Q: The target is an XRE family transcriptional regulator from Enterobacterales, and the binder is a 69-residue minibinder.

Target sequence: MDENESVGRLLASLLAEYDMSVDKFCRRSRLQEHEVRLILRDVLTVTPAVAEKLGRVFYSPGFWMVRQAMSELRKLSQGH

Starting design: MSLKEKAKKALGEILEEAKADAKKQLKMLKKVVKKLKKEGYSSEMSLMKILLALVKNLEDFVKEQEKKQ

Predicted structure:
């Protein structure tokens, strides 16, 4: 929809782009499978600790911290 | 353009410039926050709270990276 896509949708896109299974992603990131599934559903907030793990595989921890903040800003604009 | 749209655009630019460089992201973000405060947006508590939390998180991460060196 816009460049401020949710963190979960972005992660799903990256996994698809790199043909990486959730299992392989869990091994590389050190995230547990249930944590990854919660991130994919936009249920788990990307804290700095989670961002560090995401950044081990894709981009950087700072990238994921910014993406989480963008998602929070999007929620503030929703009222219509 | 609304304040939220301005903040989203600025964060998008920060994202593109510093995908791997948290120090650069932090510098750019602090400049954005300063500009928004100068424009009188400090009263938008929810938005500024989100941006300031991001500043704090990036600062903490940069500090941790510097300790590893």
């Amino acid at each position: 929809m816009d460049e401020n896509e949710s963190v979960g949708r972005l992660l799903a896109s990256l996994l698809a782009e790199y043909d990486m299974s959730v299992d392989k992603f869990c091994r590389r990131s050190r995230l547990q499978e249930h944590e990854v599934r919660l991130i994919l559903r936009d249920v788990l907030t990307v804290t700095p600790a989670v961002a560090e793990k995401l950044g081990r595989v894709f981009y950087s921890p700072g990238f994921w911290m910014v993406r989480q903040a963008m998602s929070e800003l999007r929620k503030l604009s929703q009222g219509h | 353009m609304s304040l939220k749209e301005k903040a989203k655009k600025a964060l998008g630019e920060i994202l593109e410039e510093a995908k791997a460089d948290a120090k650069k992201q932090l510098k750019m973000l602090k400049k954005v926050v300063k500009k928004l405060k100068k424009e009188g947006y400090s009263s938008e508590m929810s938005l500024m709270k989100i941006l300031l939390a991001l500043v704090k998180n990036l600062e903490d991460f940069v500090k941790e990276q510097e300790k590893k060196q």

How does the starting design sit on the target?

A: The structures and outcomes here are all computed predictions, with no laboratory measurement behind them. The binder has three helices. On the first, Leu11 and Leu15 cover a largely hydrophobic stretch of the target that includes Phe63, Val66, Ala69 and Met70. On the third, Ile50, Leu54 and Phe61 follow the target from Leu76 back to Pro61. Between them, binder Lys19 in a loop meets target Tyr59 and Ser60, and binder Gln25 on the second helix rests against target Gly62.

Q: Binder Ile50 lies against target Ala69, Glu72, Leu73 and Leu76. What is the binding consequence of Ile50Ser?

A: Predicted binding is reduced, so the starting design stays. The variant has no reliable placement on the target. A small, polar serine probably cannot cover the nonpolar surface that isoleucine buries.

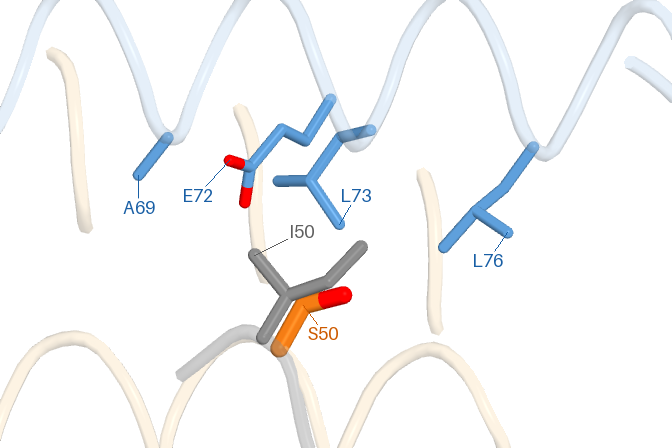
Ile50Ser, with the old side chain in gray, the new one in orange, and target Ala69, Glu72, Leu73 and Leu76 in blue. The close-ups each come from a single predicted structure, whose polar contacts are dashed; the discussion ignores those that don't recur across predictions.

Q: Binder Lys19 touches target Tyr59, and its backbone hydrogen-bonds to Ser60. How does Lys19Thr affect recognition of the target?

A: Recognition is predicted to suffer, and the mutation is dropped. No convincing bound arrangement emerges. Threonine branches close to the backbone and may favor a loop shape that suits this site poorly.

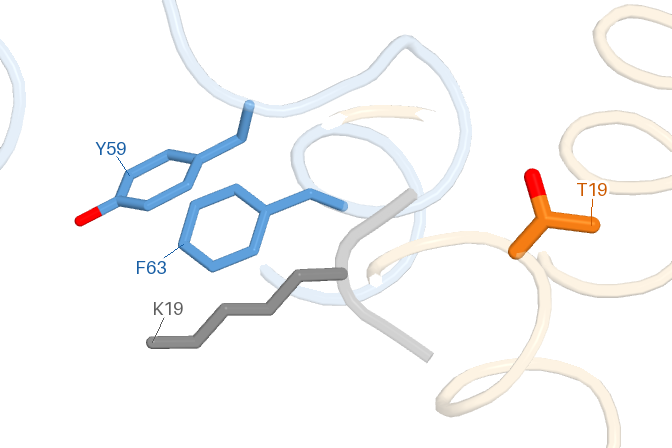
Lys19Thr laid onto the earlier design's pose, beside target Tyr59 and Phe63.

Q: At that same lysine, next to target Tyr59 and Ser60, does Lys19Pro damage the interface?

A: No, it is predicted to benefit binding greatly, and this becomes the best design so far. Proline gives up the Tyr59 contact but keeps the backbone hydrogen bond to Ser60. Elsewhere, binder Lys8 gains a hydrogen bond to target Asn4, while binder Lys4 and Leu11 leave target Ser77 and Leu73, respectively. Proline's ring restricts the backbone, so it plausibly holds the loop in a shape ready to bind.

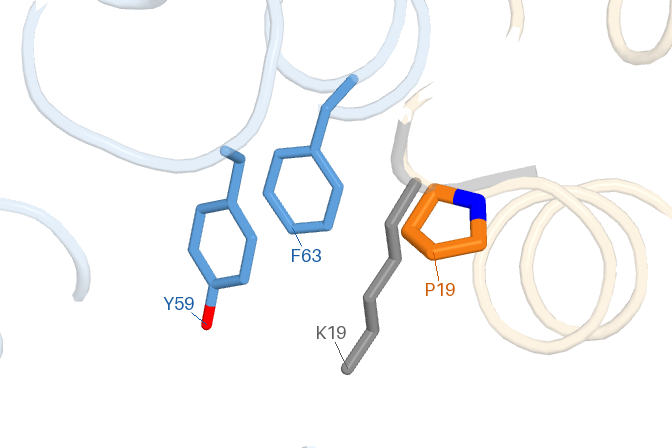
Lys19Pro with target Tyr59 and Phe63.

Q: With Pro19 carried forward, binder Ala7 on the first helix only grazes target Leu73. Would Ala7Tyr make the binder better?

A: Probably not; it looks worse in the prediction, so alanine stays. Tyrosine also just brushes Leu73. Binder Lys4 and Lys8 pick up target Leu76 and Met70, but binder Leu11 loses Val66. The added bulk may disturb how the helix sits while burying little itself.

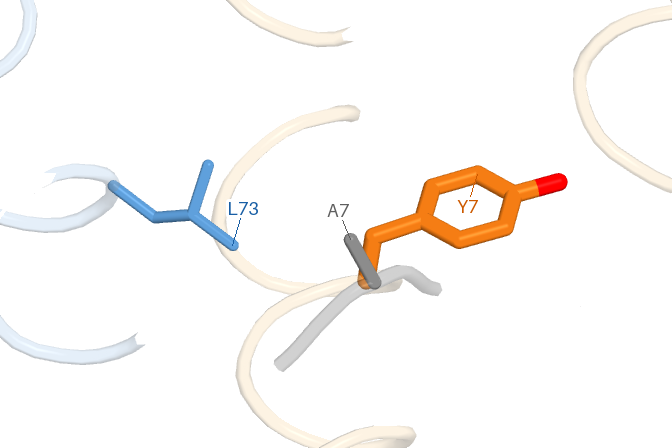
Ala7Tyr beside target Leu73.

Q: Binder Pro19 holds target Ser60 through a backbone hydrogen bond. True or false: Pro19Ala would boost affinity.

A: False; predicted affinity falls sharply, and proline is kept. The alanine variant cannot be placed with confidence. Alanine could in principle make the same backbone bond, which supports the idea that proline's value lies in constraining the loop.

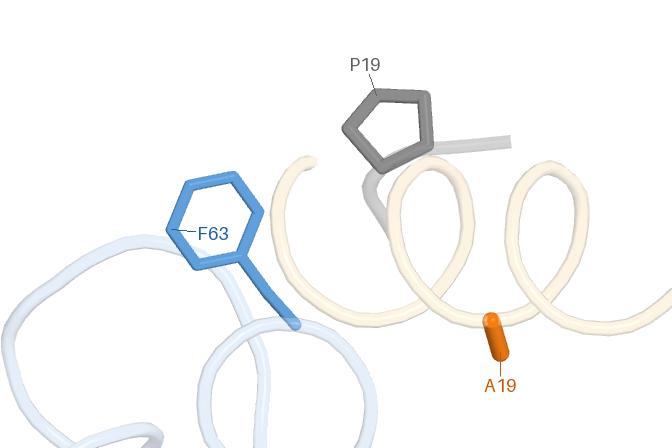
Pro19Ala laid onto the earlier design's pose, near target Phe63.

Q: Binder Leu54, on the third helix, nestles among target Met65, Val66 and Ala69. What is the expected outcome of Leu54Phe?

A: Greatly diminished binding is expected, so leucine remains. The model finds no dependable complex. Phenylalanine is hydrophobic too, but its broad, rigid ring probably fits badly into the space leucine occupies.

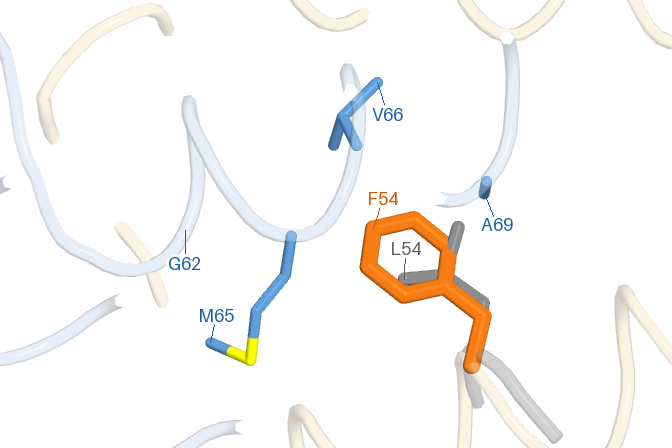
Leu54Phe with target Gly62, Met65, Val66 and Ala69.

Q: Further along that helix, binder Asn57 contacts target Pro48. Summarise what Asn57Tyr does to binding.

A: Predicted binding is much reduced, and the mutation is set aside. Tyrosine lies against target Pro61, Gly62 and Met65, and the binder shifts. New contacts appear, including a hydrogen bond from binder Ser46 to target Glu72, but binder Pro19 loses its bond to Ser60 and binder Gln25 leaves Gly62. Accommodating the ring seems to pull the loop region out of place.

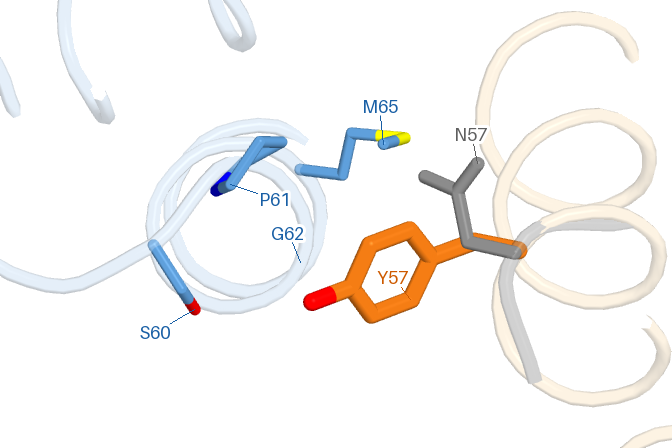
Asn57Tyr, with the old binder laid onto the new pose, near target Ser60, Pro61, Gly62 and Met65.

Q: Binder Leu15, on the first helix, presses against target Phe63, Val66 and Arg67. What does Leu15Phe do to recognition?

A: Recognition suffers badly in the prediction, and the best design so far is unchanged. With no trustworthy pose, there are no new contacts to read. A likely explanation is that the ring crowds this patch of the target.

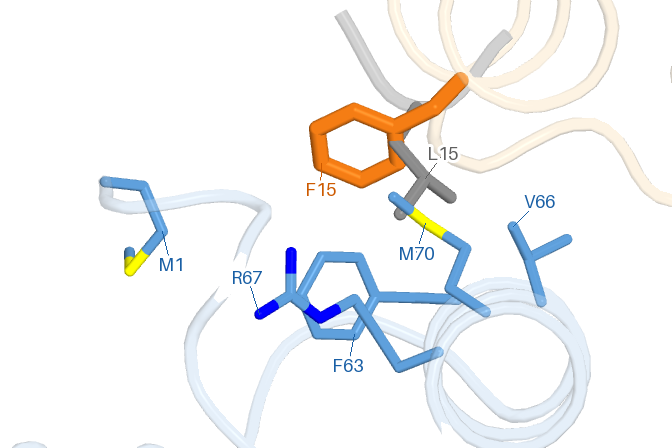
Leu15Phe among target Phe63, Val66, Arg67 and Met70.

Q: Binder Gln25 rests on target Gly62. Does Gln25Asn harm the interface?

A: Yes, binding is predicted to suffer severely, so glutamine stays. The binder's position becomes uncertain. Asparagine keeps the amide but is one carbon shorter, which suggests that reach matters here: glycine has no side chain, so its partner must extend to the target's backbone.

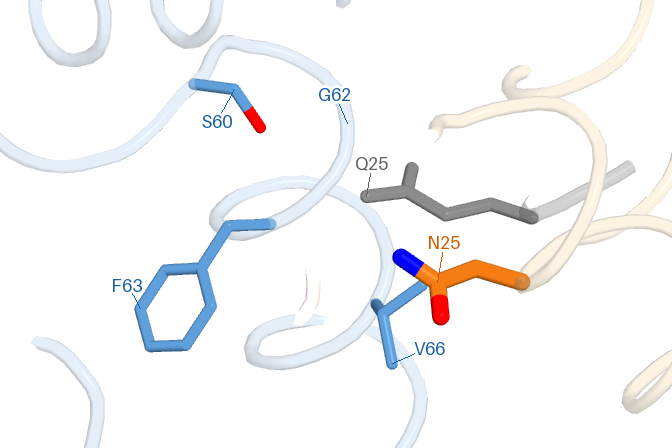
Gln25Asn with target Ser60, Gly62, Phe63 and Val66.

Q: In the binder's loop, Ala20 makes only glancing contact with target Ser60. Would Ala20His make a better binder?

A: Probably, yes. Predicted binding improves, and the design with Pro19 and His20 is now the best so far. Histidine lies against target Tyr59 and hydrogen-bonds to its backbone. A ring with polar nitrogens appears well suited to a target loop that offers both an aromatic side chain and an accessible backbone.

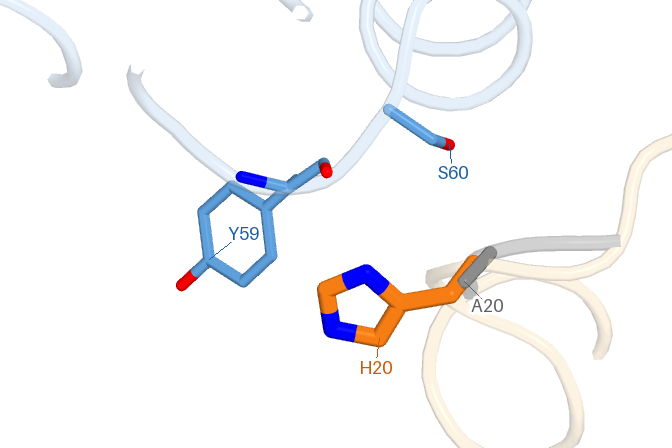
Ala20His beside target Tyr59 and Ser60.

Q: In that design, binder Ala7 still scarcely reaches target Leu73. True or false: Ala7Ile would raise affinity.

A: False; predicted affinity goes down, and alanine is retained. Isoleucine does settle against Leu73, but binder Lys4 and Leu47 both lose that residue, and binder Leu11 loses target Ala69. As with tyrosine, a larger side chain here seems to cost its neighbours their packing.

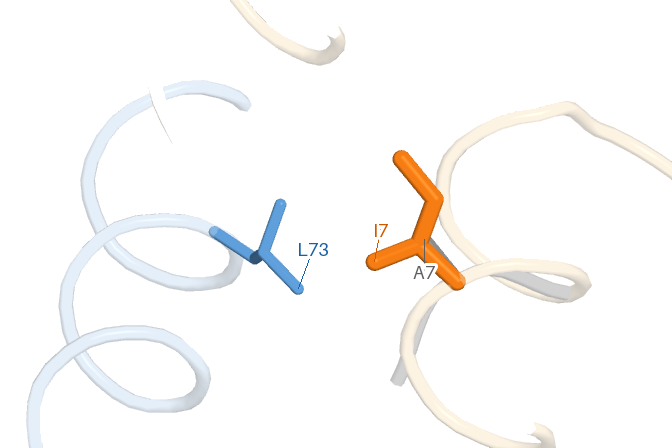
Ala7Ile beside target Leu73.

Q: Binder Lys8, on the first helix, hydrogen-bonds to target Asn4 and lies along Leu73 and Arg74. What is expected from Lys8Met?

A: Binding is expected to be about unchanged, so the mutation is not adopted. Methionine touches target Glu3, Met70 and Leu73, without the Asn4 bond. Binder Lys4 moves from target Leu73 to Arg74, and binder Leu11 loses Ala69. The new packing may roughly offset these losses.

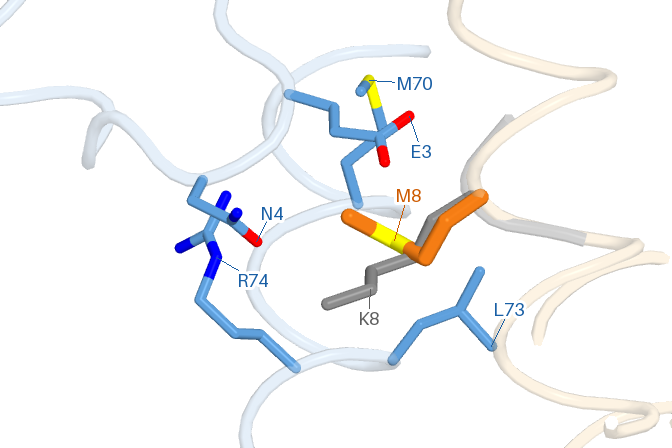
Lys8Met with target Glu3, Asn4, Met70, Leu73 and Arg74.

Q: Back at binder Leu54, against target Met65, Val66 and Ala69, what is the consequence of Leu54Lys?

A: Modelled binding is reduced, and leucine stays. Lysine keeps target Ala69, reaches Gln68 and forms a salt bridge with Glu72, but leaves Met65 and Val66. Binder Glu16 and Leu58 also gain contacts with target Met1 and Met65, respectively. The charged side chain apparently turns toward polar partners, and these gains do not repay the hydrophobic fit it gives up.

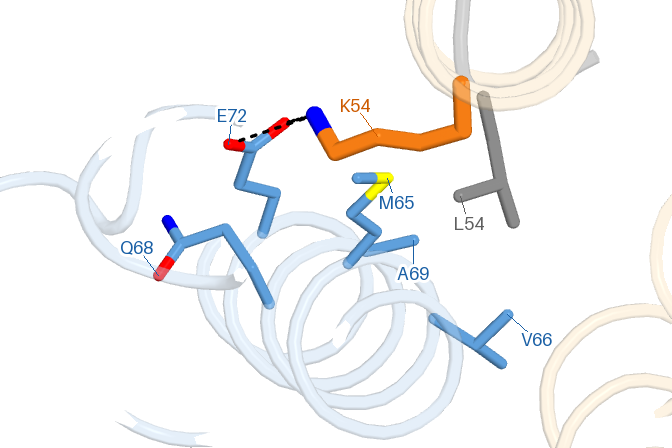
Leu54Lys with target Met65, Val66, Gln68, Ala69 and Glu72.

Q: Binder Lys8 still meets target Asn4, Leu73 and Arg74. How does Lys8Arg affect recognition?

A: Predicted recognition looks essentially the same, and lysine is kept. Arginine retains target Leu73 and Arg74 and adds Met70, but lacks the Asn4 bond. Binder Leu58 also comes against target Gly62. Taken with methionine, this suggests that several long side chains can serve here, with neither the charge nor that bond essential.

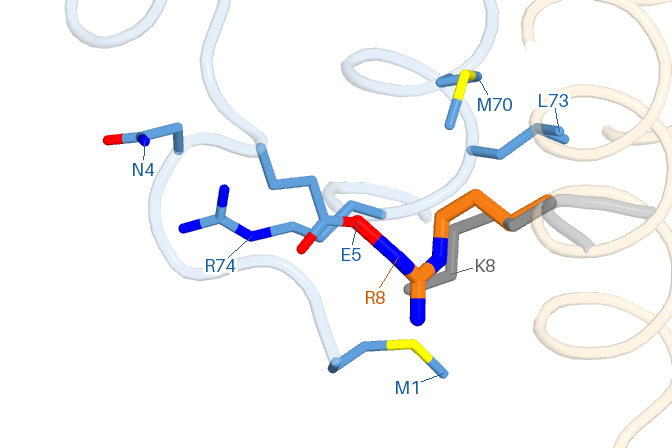
Lys8Arg near target Asn4, Met70, Leu73 and Arg74.

Q: Binder Leu15 sits on target Phe63, Val66 and Arg67. Does Leu15Thr damage the interface?

A: No, binding is predicted to hold, though without a gain the mutation is not carried forward. Threonine touches the same residues, while binder Pro19 and Leu58 add contacts with target Tyr59 and Gly62. Given the phenylalanine result, this site seems to accept a smaller side chain more readily than a larger one.

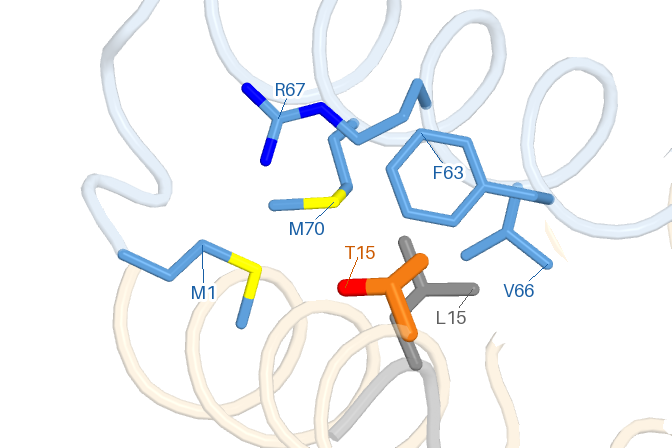
Leu15Thr among target Phe63, Val66, Arg67 and Met70.

Q: Binder Leu47, on the third helix, leans on target Leu73. Would Leu47Ile improve the binder?

A: Probably not; predicted binding looks unchanged, and leucine remains. Isoleucine still meets Leu73, which gains contact with binder Ala7 and loses it with binder Lys4. Either hydrophobic shape appears adequate here.

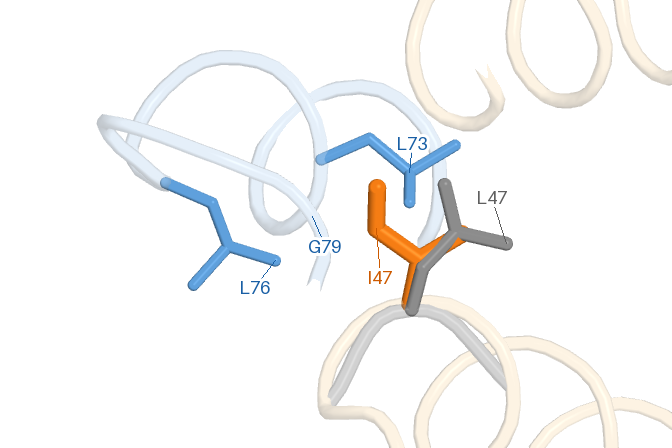
Leu47Ile with target Leu73, Leu76 and Gly79.

Q: Binder Lys9, on the first helix, just skims target Glu3. True or false: Lys9His would increase affinity.

A: False; computed affinity stays about level, so the best design so far stands. Histidine rests against Glu3 and hydrogen-bonds to it. The contacts alone do not explain why this brings no gain, though an exposed bond may do little more than replace one to water.

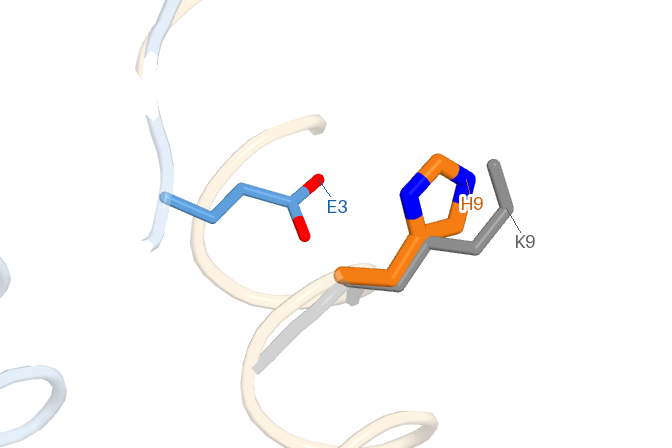
Lys9His beside target Glu3.

Q: With binder Leu54 covering target Met65, Val66 and Ala69, what is the expected outcome of Leu54Ile?

A: Binding is expected to be greatly diminished, and leucine is kept. No well-defined bound position is predicted. Isoleucine matches leucine in size but branches nearer the backbone. Alongside phenylalanine and lysine, it suggests that this site depends on leucine's particular shape.

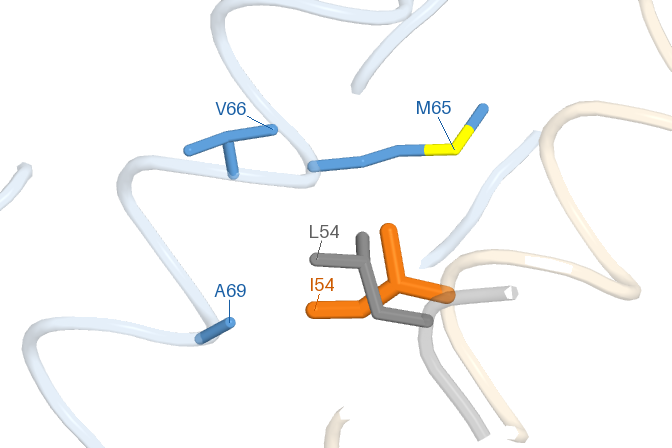
Leu54Ile with target Met65, Val66 and Ala69.

Q: Which design is best overall?

A: The one carrying Lys19Pro and Ala20His. It is predicted to bind far better than the start, and its interface is modelled with confidence.

Final design: MSLKEKAKKALGEILEEAPHDAKKQLKMLKKVVKKLKKEGYSSEMSLMKILLALVKNLEDFVKEQEKKQ

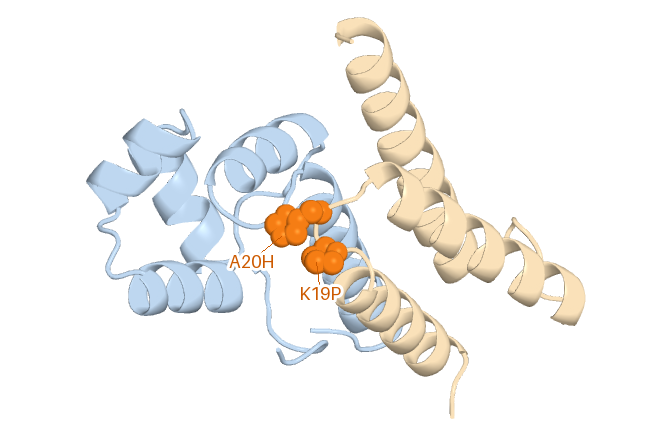
The whole final complex, with the target in pale blue, the binder in pale orange, and the side chains from Lys19Pro and Ala20His as orange spheres.

Q: What does this target want from a binder?

A: The predictions favor a closely fitted hydrophobic face along the target from Phe63 to Leu76, supplied by binder Leu11, Leu15, Ile50 and Leu54. Position 54 does best with leucine, position 50 prefers isoleucine to a small polar residue, and position 15 accepts leucine or threonine. At target Tyr59 and Ser60, they favor a binder loop with proline at 19, probably for rigidity, and histidine at 20 for packing and a hydrogen bond to the target's backbone. Binder position 25 appears to need glutamine's length to reach target Gly62.

Binder positions 8, 9 and 47 tolerate the alternatives tried, with no predicted gain. The predictions disfavor extra bulk at 7, the aromatic replacements at 15, 54 and 57, and lysine or isoleucine at 54. A new contact, even a salt bridge, can leave predicted binding worse when it comes at the expense of existing hydrophobic packing or the loop's hold on the target.